The binder covered a patch of strands and loops on ribosome maturation factor RimM, from a Latescibacteria bacterium, where hydrophobic side chains lay among acidic ones. It was a 63-residue minibinder that met this surface with two helices.

Target sequence: MEKRGSPGGTREGRNRGGVTSWFSIGRITRPLGIRGAVRVLPETDSPERFLGLERAFLGRDESELREAEIAWAKVRERDVVVKFVGVDSPEQAEELRELRIWVPREEALPLEEDSYYIPDLLGMEVVTEEGEFLGTLEDVWTLPANDVYVVRRGRRELLLPATAEVVREVDLEARRIVVRLLEGLEWS

Starting design: SEEDRILSEYLEILEYAYARFGKKDIQKVRQAINMAKAFIKWMFGGESYAMKAIEEREKEYLQ

Predicted starting complex, target first:
Amino acid sequence: MEKRGSPGGTREGRNRGGVTSWFSIGRITRPLGIRGAVRVLPETDSPERFLGLERAFLGRDESELREAEIAWAKVRERDVVVKFVGVDSPEQAEELRELRIWVPREEALPLEEDSYYIPDLLGMEVVTEEGEFLGTLEDVWTLPANDVYVVRRGRRELLLPATAEVVREVDLEARRIVVRLLEGLEWS
Amino acid sequence: SEEDRILSEYLEILEYAYARFGKKDIQKVRQAINMAKAFIKWMFGGESYAMKAIEEREKEYLQ
Repeated sequence: MEKRGSPGGTREGRNRGGVTSWFSIGRITRPLGIRGAVRVLPETDSPERFLGLERAFLGRDESELREAEIAWAKVRERDVVVKFVGVDSPEQAEELRELRIWVPREEALPLEEDSYYIPDLLGMEVVTEEGEFLGTLEDVWTLPANDVYVVRRGRRELLLPATAEVVREVDLEARRIVVRLLEGLEWS
Repeated sequence: SEEDRILSEYLEILEYAYARFGKKDIQKVRQAINMAKAFIKWMFGGESYAMKAIEEREKEYLQ
């Protein structure tokens, strides 16, 4: 599953250095059933992320969030069903109507391994696992399954598939990408 | 199988490279093919059916 920059326009919520940013991943639309589950309209390109989520934050906006533990989730064709721990009746579920489900940026990033916004990656230093400098990330070929990193050093360039076997670490703070360089890869 | 899936992903890369560079910079297509061969060989060996599929695509694109 490949991810790219946000669809349709400018992302809100500029990062403010050390301040947690919150991302809405869905909006609770109504109760479902008699045991407190709710229907959620996804606000994420990857609704499957709900399936492993153990906790999230609820609020109409990010100014007053409260933590909620997730008992289970189920992805359906057009929505997601979520059961929160402690929300056990339709009346309790009704109180959640129109709240959004939020996650901190840090938790979103670790949950989507190998998923990065391409503008954040361009210009980062690319090094081997042994610390050898290979070049800088000049371009990314975007494809449905796996992207290809184009690494440039001077007049030469190297193509690397952006897979877990090759890309071992992406450090956005240090602006460094650590890769495994396999025998047989050739500079052009 | 996993080999089939991974092969399909690399063939997608080669199709992209050929569509974008095949008439303007055939050496970029060669570079993409060589990358695919290196990783398929590392994962599945030089005699795998995935390697053979890459080699047939190479013949098609580089004639």

All structures and effects described here came from computational prediction, and none was confirmed by experiment. Every substitution was made in the binder, and each candidate was built on the running best and compared with it. At the outset, that was the starting design.

## Candidate 1: positions 17 and 39

Changing Ala17 to Lys and Phe39 to Leu seemed to hurt predicted binding badly. Ala17, on helix 1, had rested against the target's Trp141, while Phe39, on helix 2, had covered its Pro161, Val166, Leu182 and Leu185. No reliable bound structure emerged. A long, charged lysine might have crowded the tryptophan, or leucine might have covered too little, but their effects could not be separated.

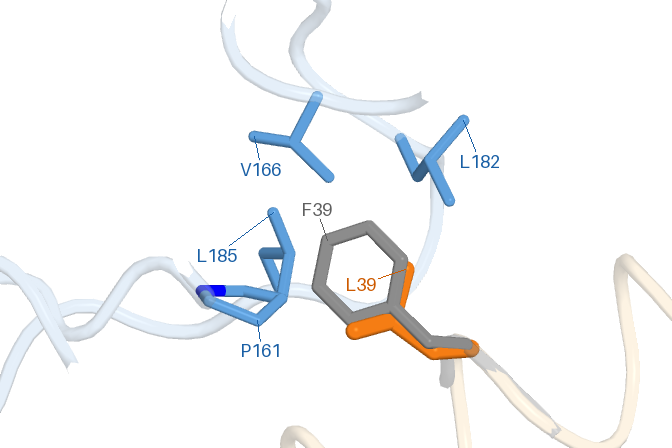
Phe39 to Leu, overlaid on the earlier pose, with the old side chain in gray, the new in orange and the target's Pro161, Val166, Leu182 and Leu185 in blue. Only one of the repeated predictions is pictured each time, with dashes for its possible hydrogen bonds; the text counts only contacts that most of the models share.

## Candidate 2: positions 9 and 35

Glu9 to Asn with Met35 to Trp sent predicted binding far below the running best. Glu9 had touched the target's Ala145 and hydrogen-bonded to its Asn146. Met35 had nestled among the target's Val148, Leu159, Leu160, Pro161 and Leu185. The variant could not be placed with confidence, perhaps because asparagine was too short or tryptophan too bulky.

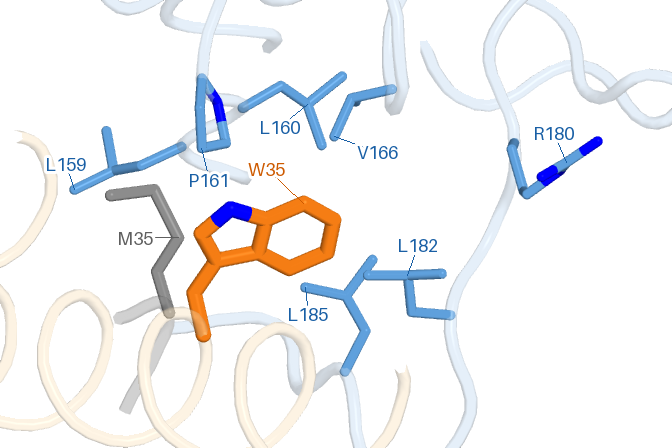
Met35 to Trp beside the target's Leu159, Leu160, Pro161 and Leu185.

## Candidate 3: positions 9 and 39

With Glu9 changed to Asp and Phe39 to Asp, modelled binding was much weaker than that of the running best. No dependable pose was found. Moving a carboxylate out of water into hydrophobic surroundings like those of Phe39 is costly, although shortening the side chain at position 9 may also have contributed.

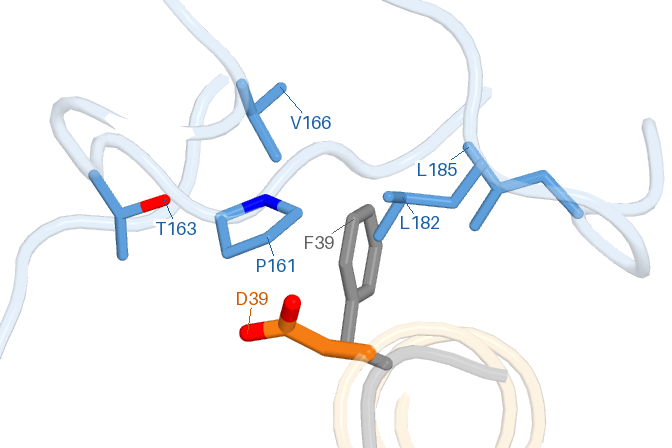
Phe39 to Asp near the target's Pro161, Val166, Leu182 and Leu185.

## Candidate 4: position 17

The model said that Ala17 to Val weakened the interface. Valine still touched the target's Trp141, but the binder's Ala32 no longer did, and its Glu12 lost both the target's Leu143 and a hydrogen bond to the backbone of Ala145. The branched side chain probably needed more room than the site offered and shifted the helices.

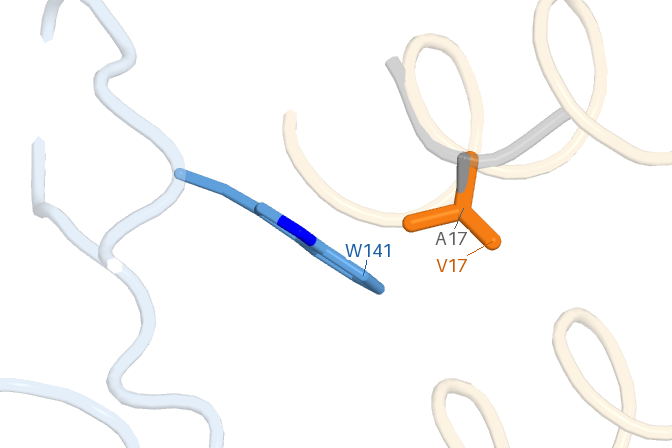
Ala17 to Val against the target's Trp141.

## Candidate 5: position 28

Changing Lys28 to Met seemed to do nothing to predicted binding. Lysine, on helix 2, had lain against the target's Trp141 and formed a salt bridge with its Glu157. Methionine touched both and reached Leu159 as well, so added packing may have offset the lost charge pair. Lys28 was retained.

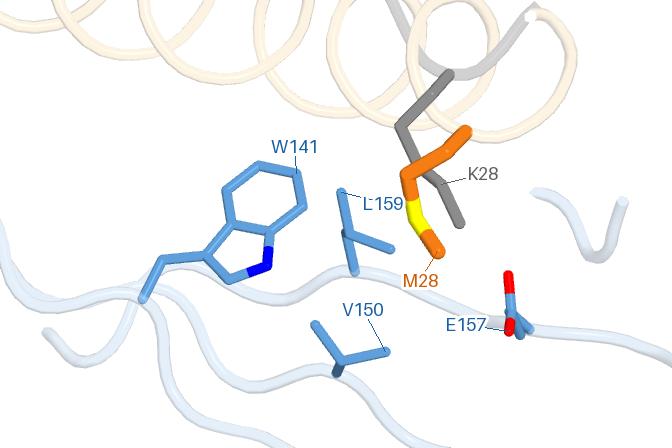
Lys28 to Met with the target's Trp141, Glu157 and Leu159.

## Candidate 6: position 35

Met35 to Arg on the binder brought predicted binding sharply down from the running best. The model found no convincing complex. Methionine had sat in a hydrophobic cluster around the target's Val148 and Leu159, which presumably offered little to compensate for burying arginine's charge.

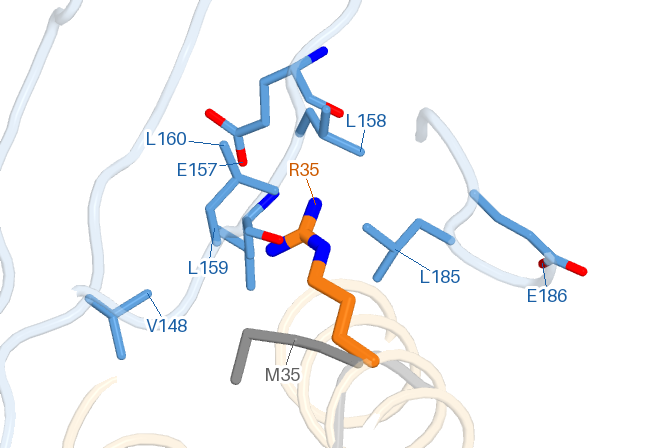
Met35 to Arg, overlaid on the earlier pose, near the target's Val148, Leu159, Leu160 and Leu185.

## Candidate 7: position 31

The Gln31 to Met variant was predicted to bind more strongly than the running best. Glutamine, on helix 2, had hydrogen-bonded to the backbone of the target's Glu157 and touched Leu159 and Ser188. Methionine gave up that bond but packed along Glu157, Leu158, Leu159 and Ser188.

Nearby, the binder's Asn34 gained contact with the target's Leu185 and hydrogen bonds to the backbone of Gly184 and Glu186. A flexible, nonpolar side chain apparently let this stretch of helix settle against the target's loop. This candidate became the running best.

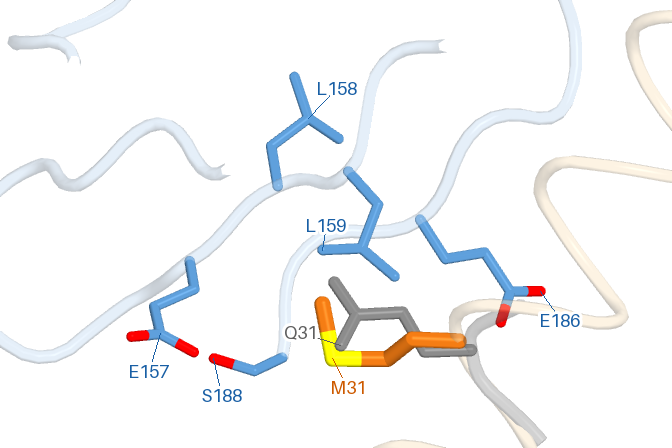
Gln31 to Met along the target's Glu157, Leu158, Leu159 and Ser188.

## Candidate 8: positions 16 and 31

According to the model, Tyr16 to Val with Met31 to Val greatly weakened the interface. Tyr16 had lain across the target's Trp141 and Leu143, and Met31 along the strand containing Leu159. No trustworthy pose remained. Valine is shorter than either residue and favors helices less, so either substitution could have been responsible.

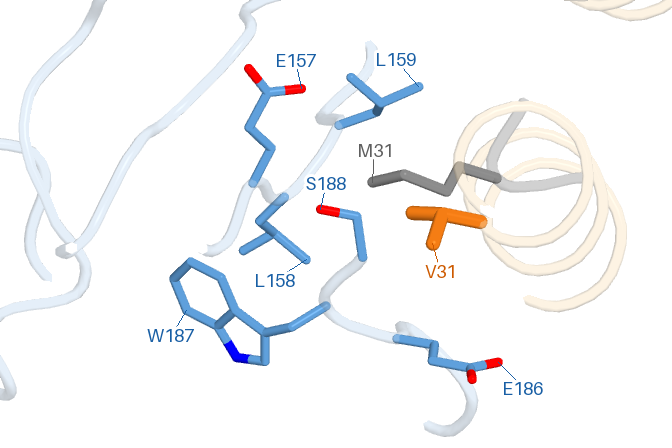
Met31 to Val beside the target's Glu157, Leu158, Leu159 and Ser188.

## Candidate 9: positions 13 and 16

Changing Ile13 to Met and Tyr16 to Asp seemed to do great harm to predicted binding. Met13 kept isoleucine's contact with the target's Leu143 but lost Val148. Asp16 touched Leu143 and Pro144 but no longer reached Trp141, and the binder's Glu9 lost its hydrogen bond. Losing the aromatic ring was a plausible cause, though neither substitution was tested alone.

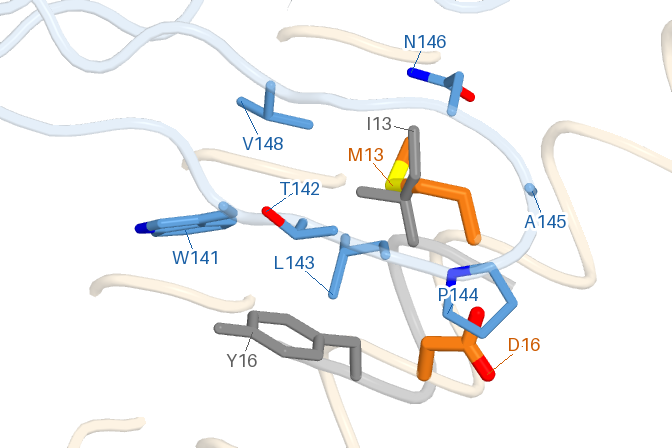
Ile13 to Met and Tyr16 to Asp near the target's Trp141, Leu143, Pro144 and Val148.

## Candidate 10: position 39

Phe39 to Tyr left predicted binding level with the running best. Phenylalanine had been touching the target's Val166 and Leu182. Tyrosine kept Leu182, exchanged Val166 for Thr163 and hydrogen-bonded to Glu165. The site thus appeared to accept a hydroxyl on the ring without rewarding it, and Phe39 stayed.

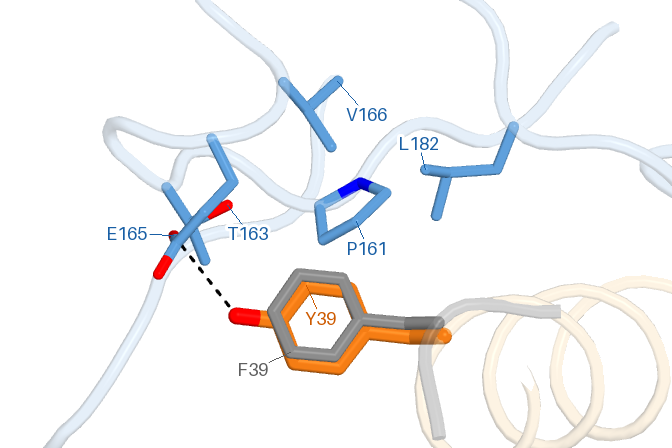
Phe39 to Tyr among the target's Thr163, Glu165, Val166 and Leu182.

## Candidate 11: position 35

For the Met35 to Phe variant, computed binding was weaker than that of the running best. The ring kept most of methionine's partners but missed the target's Leu185. Elsewhere, the binder's Lys28 left the target's Trp141 and came near its like-charged Arg152. Hydrophobicity alone seemed insufficient here, with a rigid ring probably fitting less well than a flexible chain.

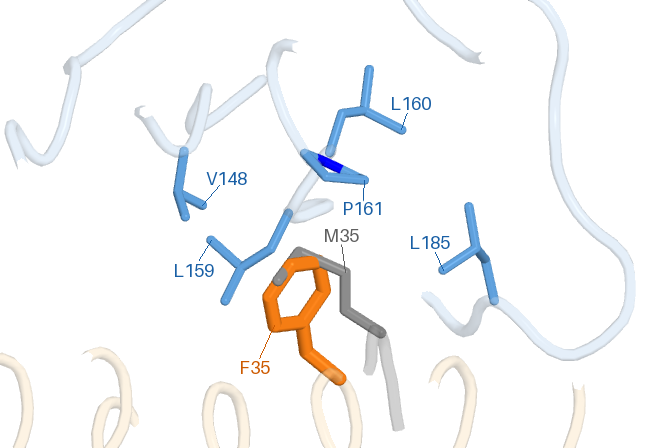
Met35 to Phe among the target's Val148, Leu159, Leu160, Pro161 and Leu185.

## Candidate 12: position 12

The model said that Glu12 to Trp left the interface about as strong as before. Like glutamate, tryptophan touched the target's Pro144, and it also reached Arg78. Meanwhile the binder's Arg20 approached the target's Arg27, and repulsion may have cancelled any gain. The substitution was not carried forward.

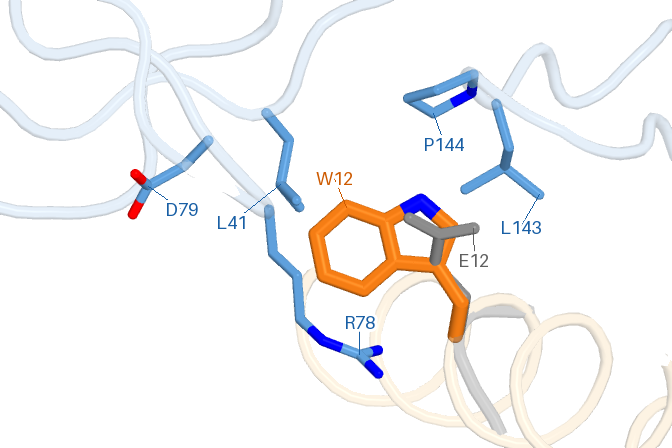
Glu12 to Trp, with the old binder overlaid on the new pose, near the target's Arg78 and Pro144.

## Candidate 13: positions 9 and 21

Changing Glu9 to Leu and Phe21 to Leu seemed to hurt predicted binding. Leu9 could not replace glutamate's hydrogen bond to the target's Asn146 and made no consistent contact. Leu21 still met the target's Trp141, though without an aromatic face, and the binder's Ile13 slipped off Leu143. Either substitution might have loosened helix 1.

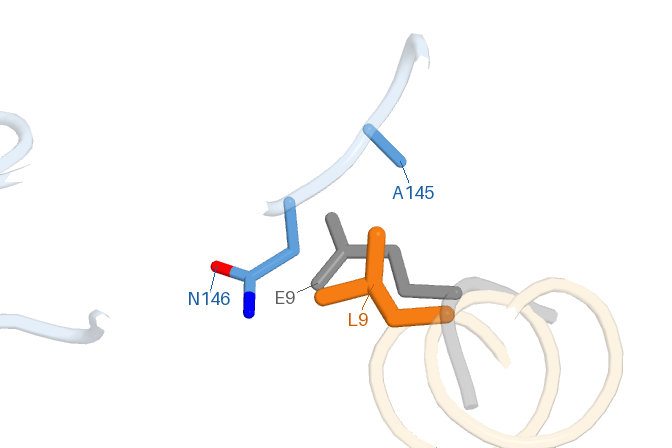
Glu9 to Leu near the target's Ala145 and Asn146.

## Candidate 14: position 13

With Ile13 to Val on the binder, predicted binding was flat against the running best. The shorter side chain kept the target's Val148 and let go of Leu143, while the binder's Phe39 regained contact with Pro161. Position 13 apparently tolerated a smaller branched residue, but Ile13 was kept.

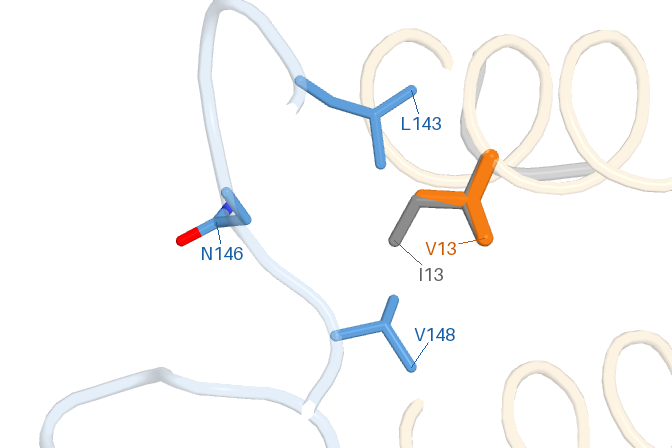
Ile13 to Val with the target's Leu143 and Val148.

## Candidate 15: position 12

The Glu12 to Asp variant had modelled binding on par with that of the running best. Aspartate lost the target's Pro144 and only grazed Leu143. Since both enlarging and shortening this side chain made little difference, it probably contributed little. The running best was unchanged.

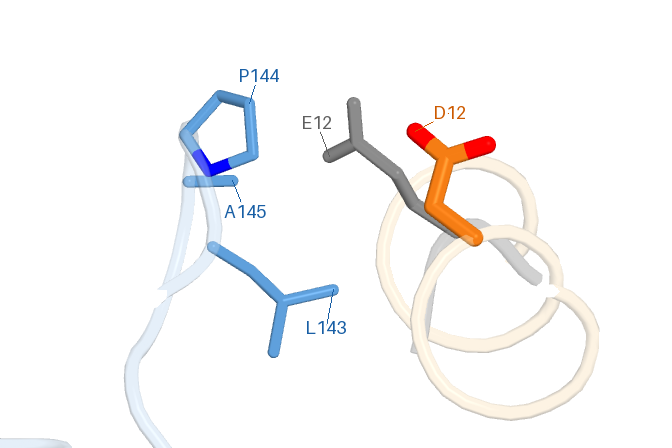
Glu12 to Asp near the target's Leu143, Pro144 and Ala145.

## Candidate 16: position 31

In the model, Met31 to Tyr weakened the interface severely. Tyrosine kept only the target's Ser188, abandoning Glu157, Leu158 and Leu159, and the binder's Asn34 lost its packing against Leu185. Contacts gained by the binder's Glu12 and Phe39 did not make up for this. The ring seemed unable to lie along the strand as methionine had.

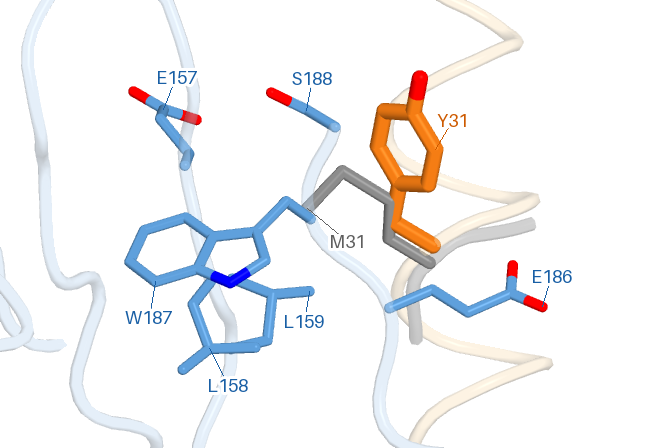
Met31 to Tyr beside the target's Glu157, Leu158, Leu159 and Ser188.

## Candidate 17: positions 27 and 33

Changing Gln27 to Glu and Ile33 to Val seemed to help predicted binding. Neither original residue, both on helix 2, had touched the target consistently. Glu27 only brushed the target's Ser188, and Val33 remained out of contact. The contacts did not explain the gain, and neither substitution could be credited alone. Both entered the running best.

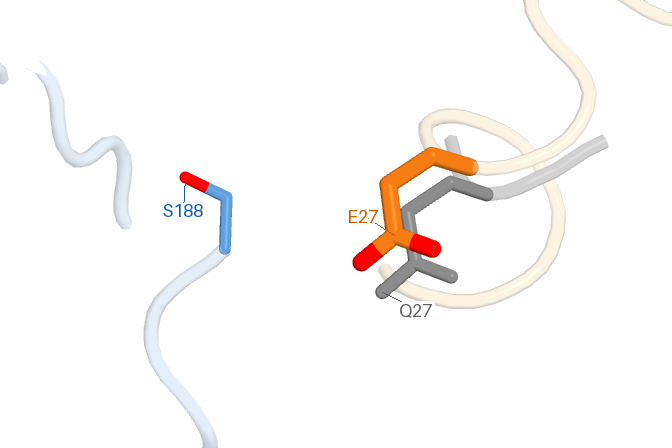
Gln27 to Glu near the target's Ser188.

## Candidate 18: position 10

Tyr10 to Met raised predicted binding above the running best. Tyrosine, on helix 1, had touched the target's Pro161, whereas methionine made no lasting contact. However, the binder's Glu12 recovered its hydrogen bond to the backbone of the target's Ala145, while its Ala38 reached Leu182 and its Phe39 reached Thr163. Removing the ring may have let both helices seat better. This candidate became the running best.

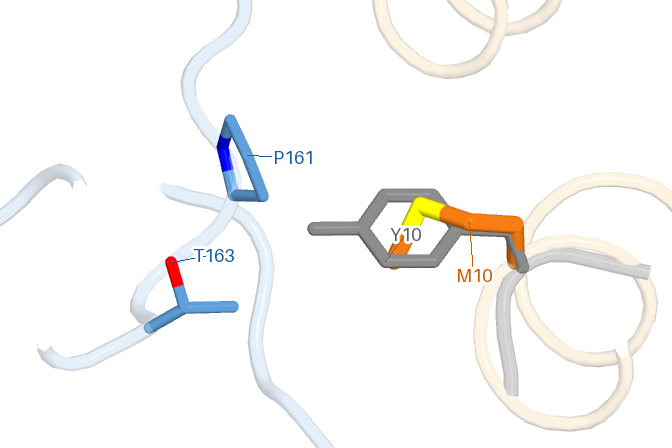
Tyr10 to Met near the target's Pro161 and Thr163.

## The final design and its target

The best design overall was candidate 18, carrying Tyr10 to Met, Gln27 to Glu, Gln31 to Met and Ile33 to Val. Its interface was modelled with confidence, and its predicted binding was far better than that of the starting design.

Final design: SEEDRILSEMLEILEYAYARFGKKDIEKVRMAVNMAKAFIKWMFGGESYAMKAIEEREKEYLQ

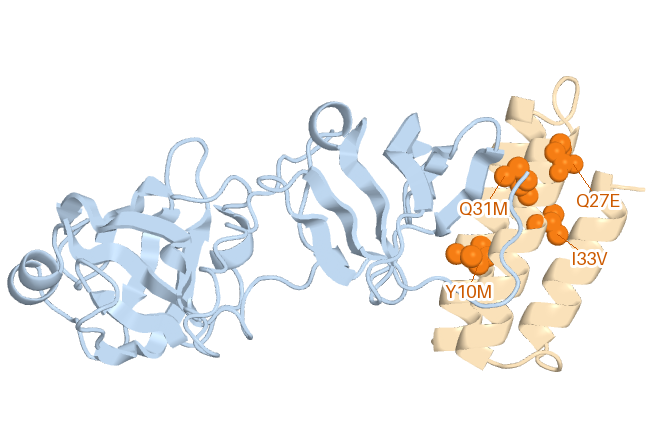
The final complex, with the target in pale blue, the binder in pale orange and the side chains that differ from the start as orange spheres.

The predictions favored flexible, nonpolar side chains in the middle of helix 2: Met31 along the target's strand from Glu157 to Leu159, and Met35 in the hydrophobic cluster beside it. Tyrosine at 31 and phenylalanine or arginine at 35 were choices to avoid. The binder's Asn34 bonded to the backbone of the neighboring loop, and position 39 accepted either phenylalanine or tyrosine against the target's Leu182.

Around the target's Trp141, the predictions favored a small Ala17 over valine. They also supported keeping the binder's aromatic Tyr16 and Phe21, and Glu9 for its bond to the target's Asn146, although these were only ever changed alongside other residues. Binder positions 12, 13 and 28 tolerated the single substitutions tried. At position 10, the predictions preferred methionine to tyrosine, even at the cost of a direct contact with the target.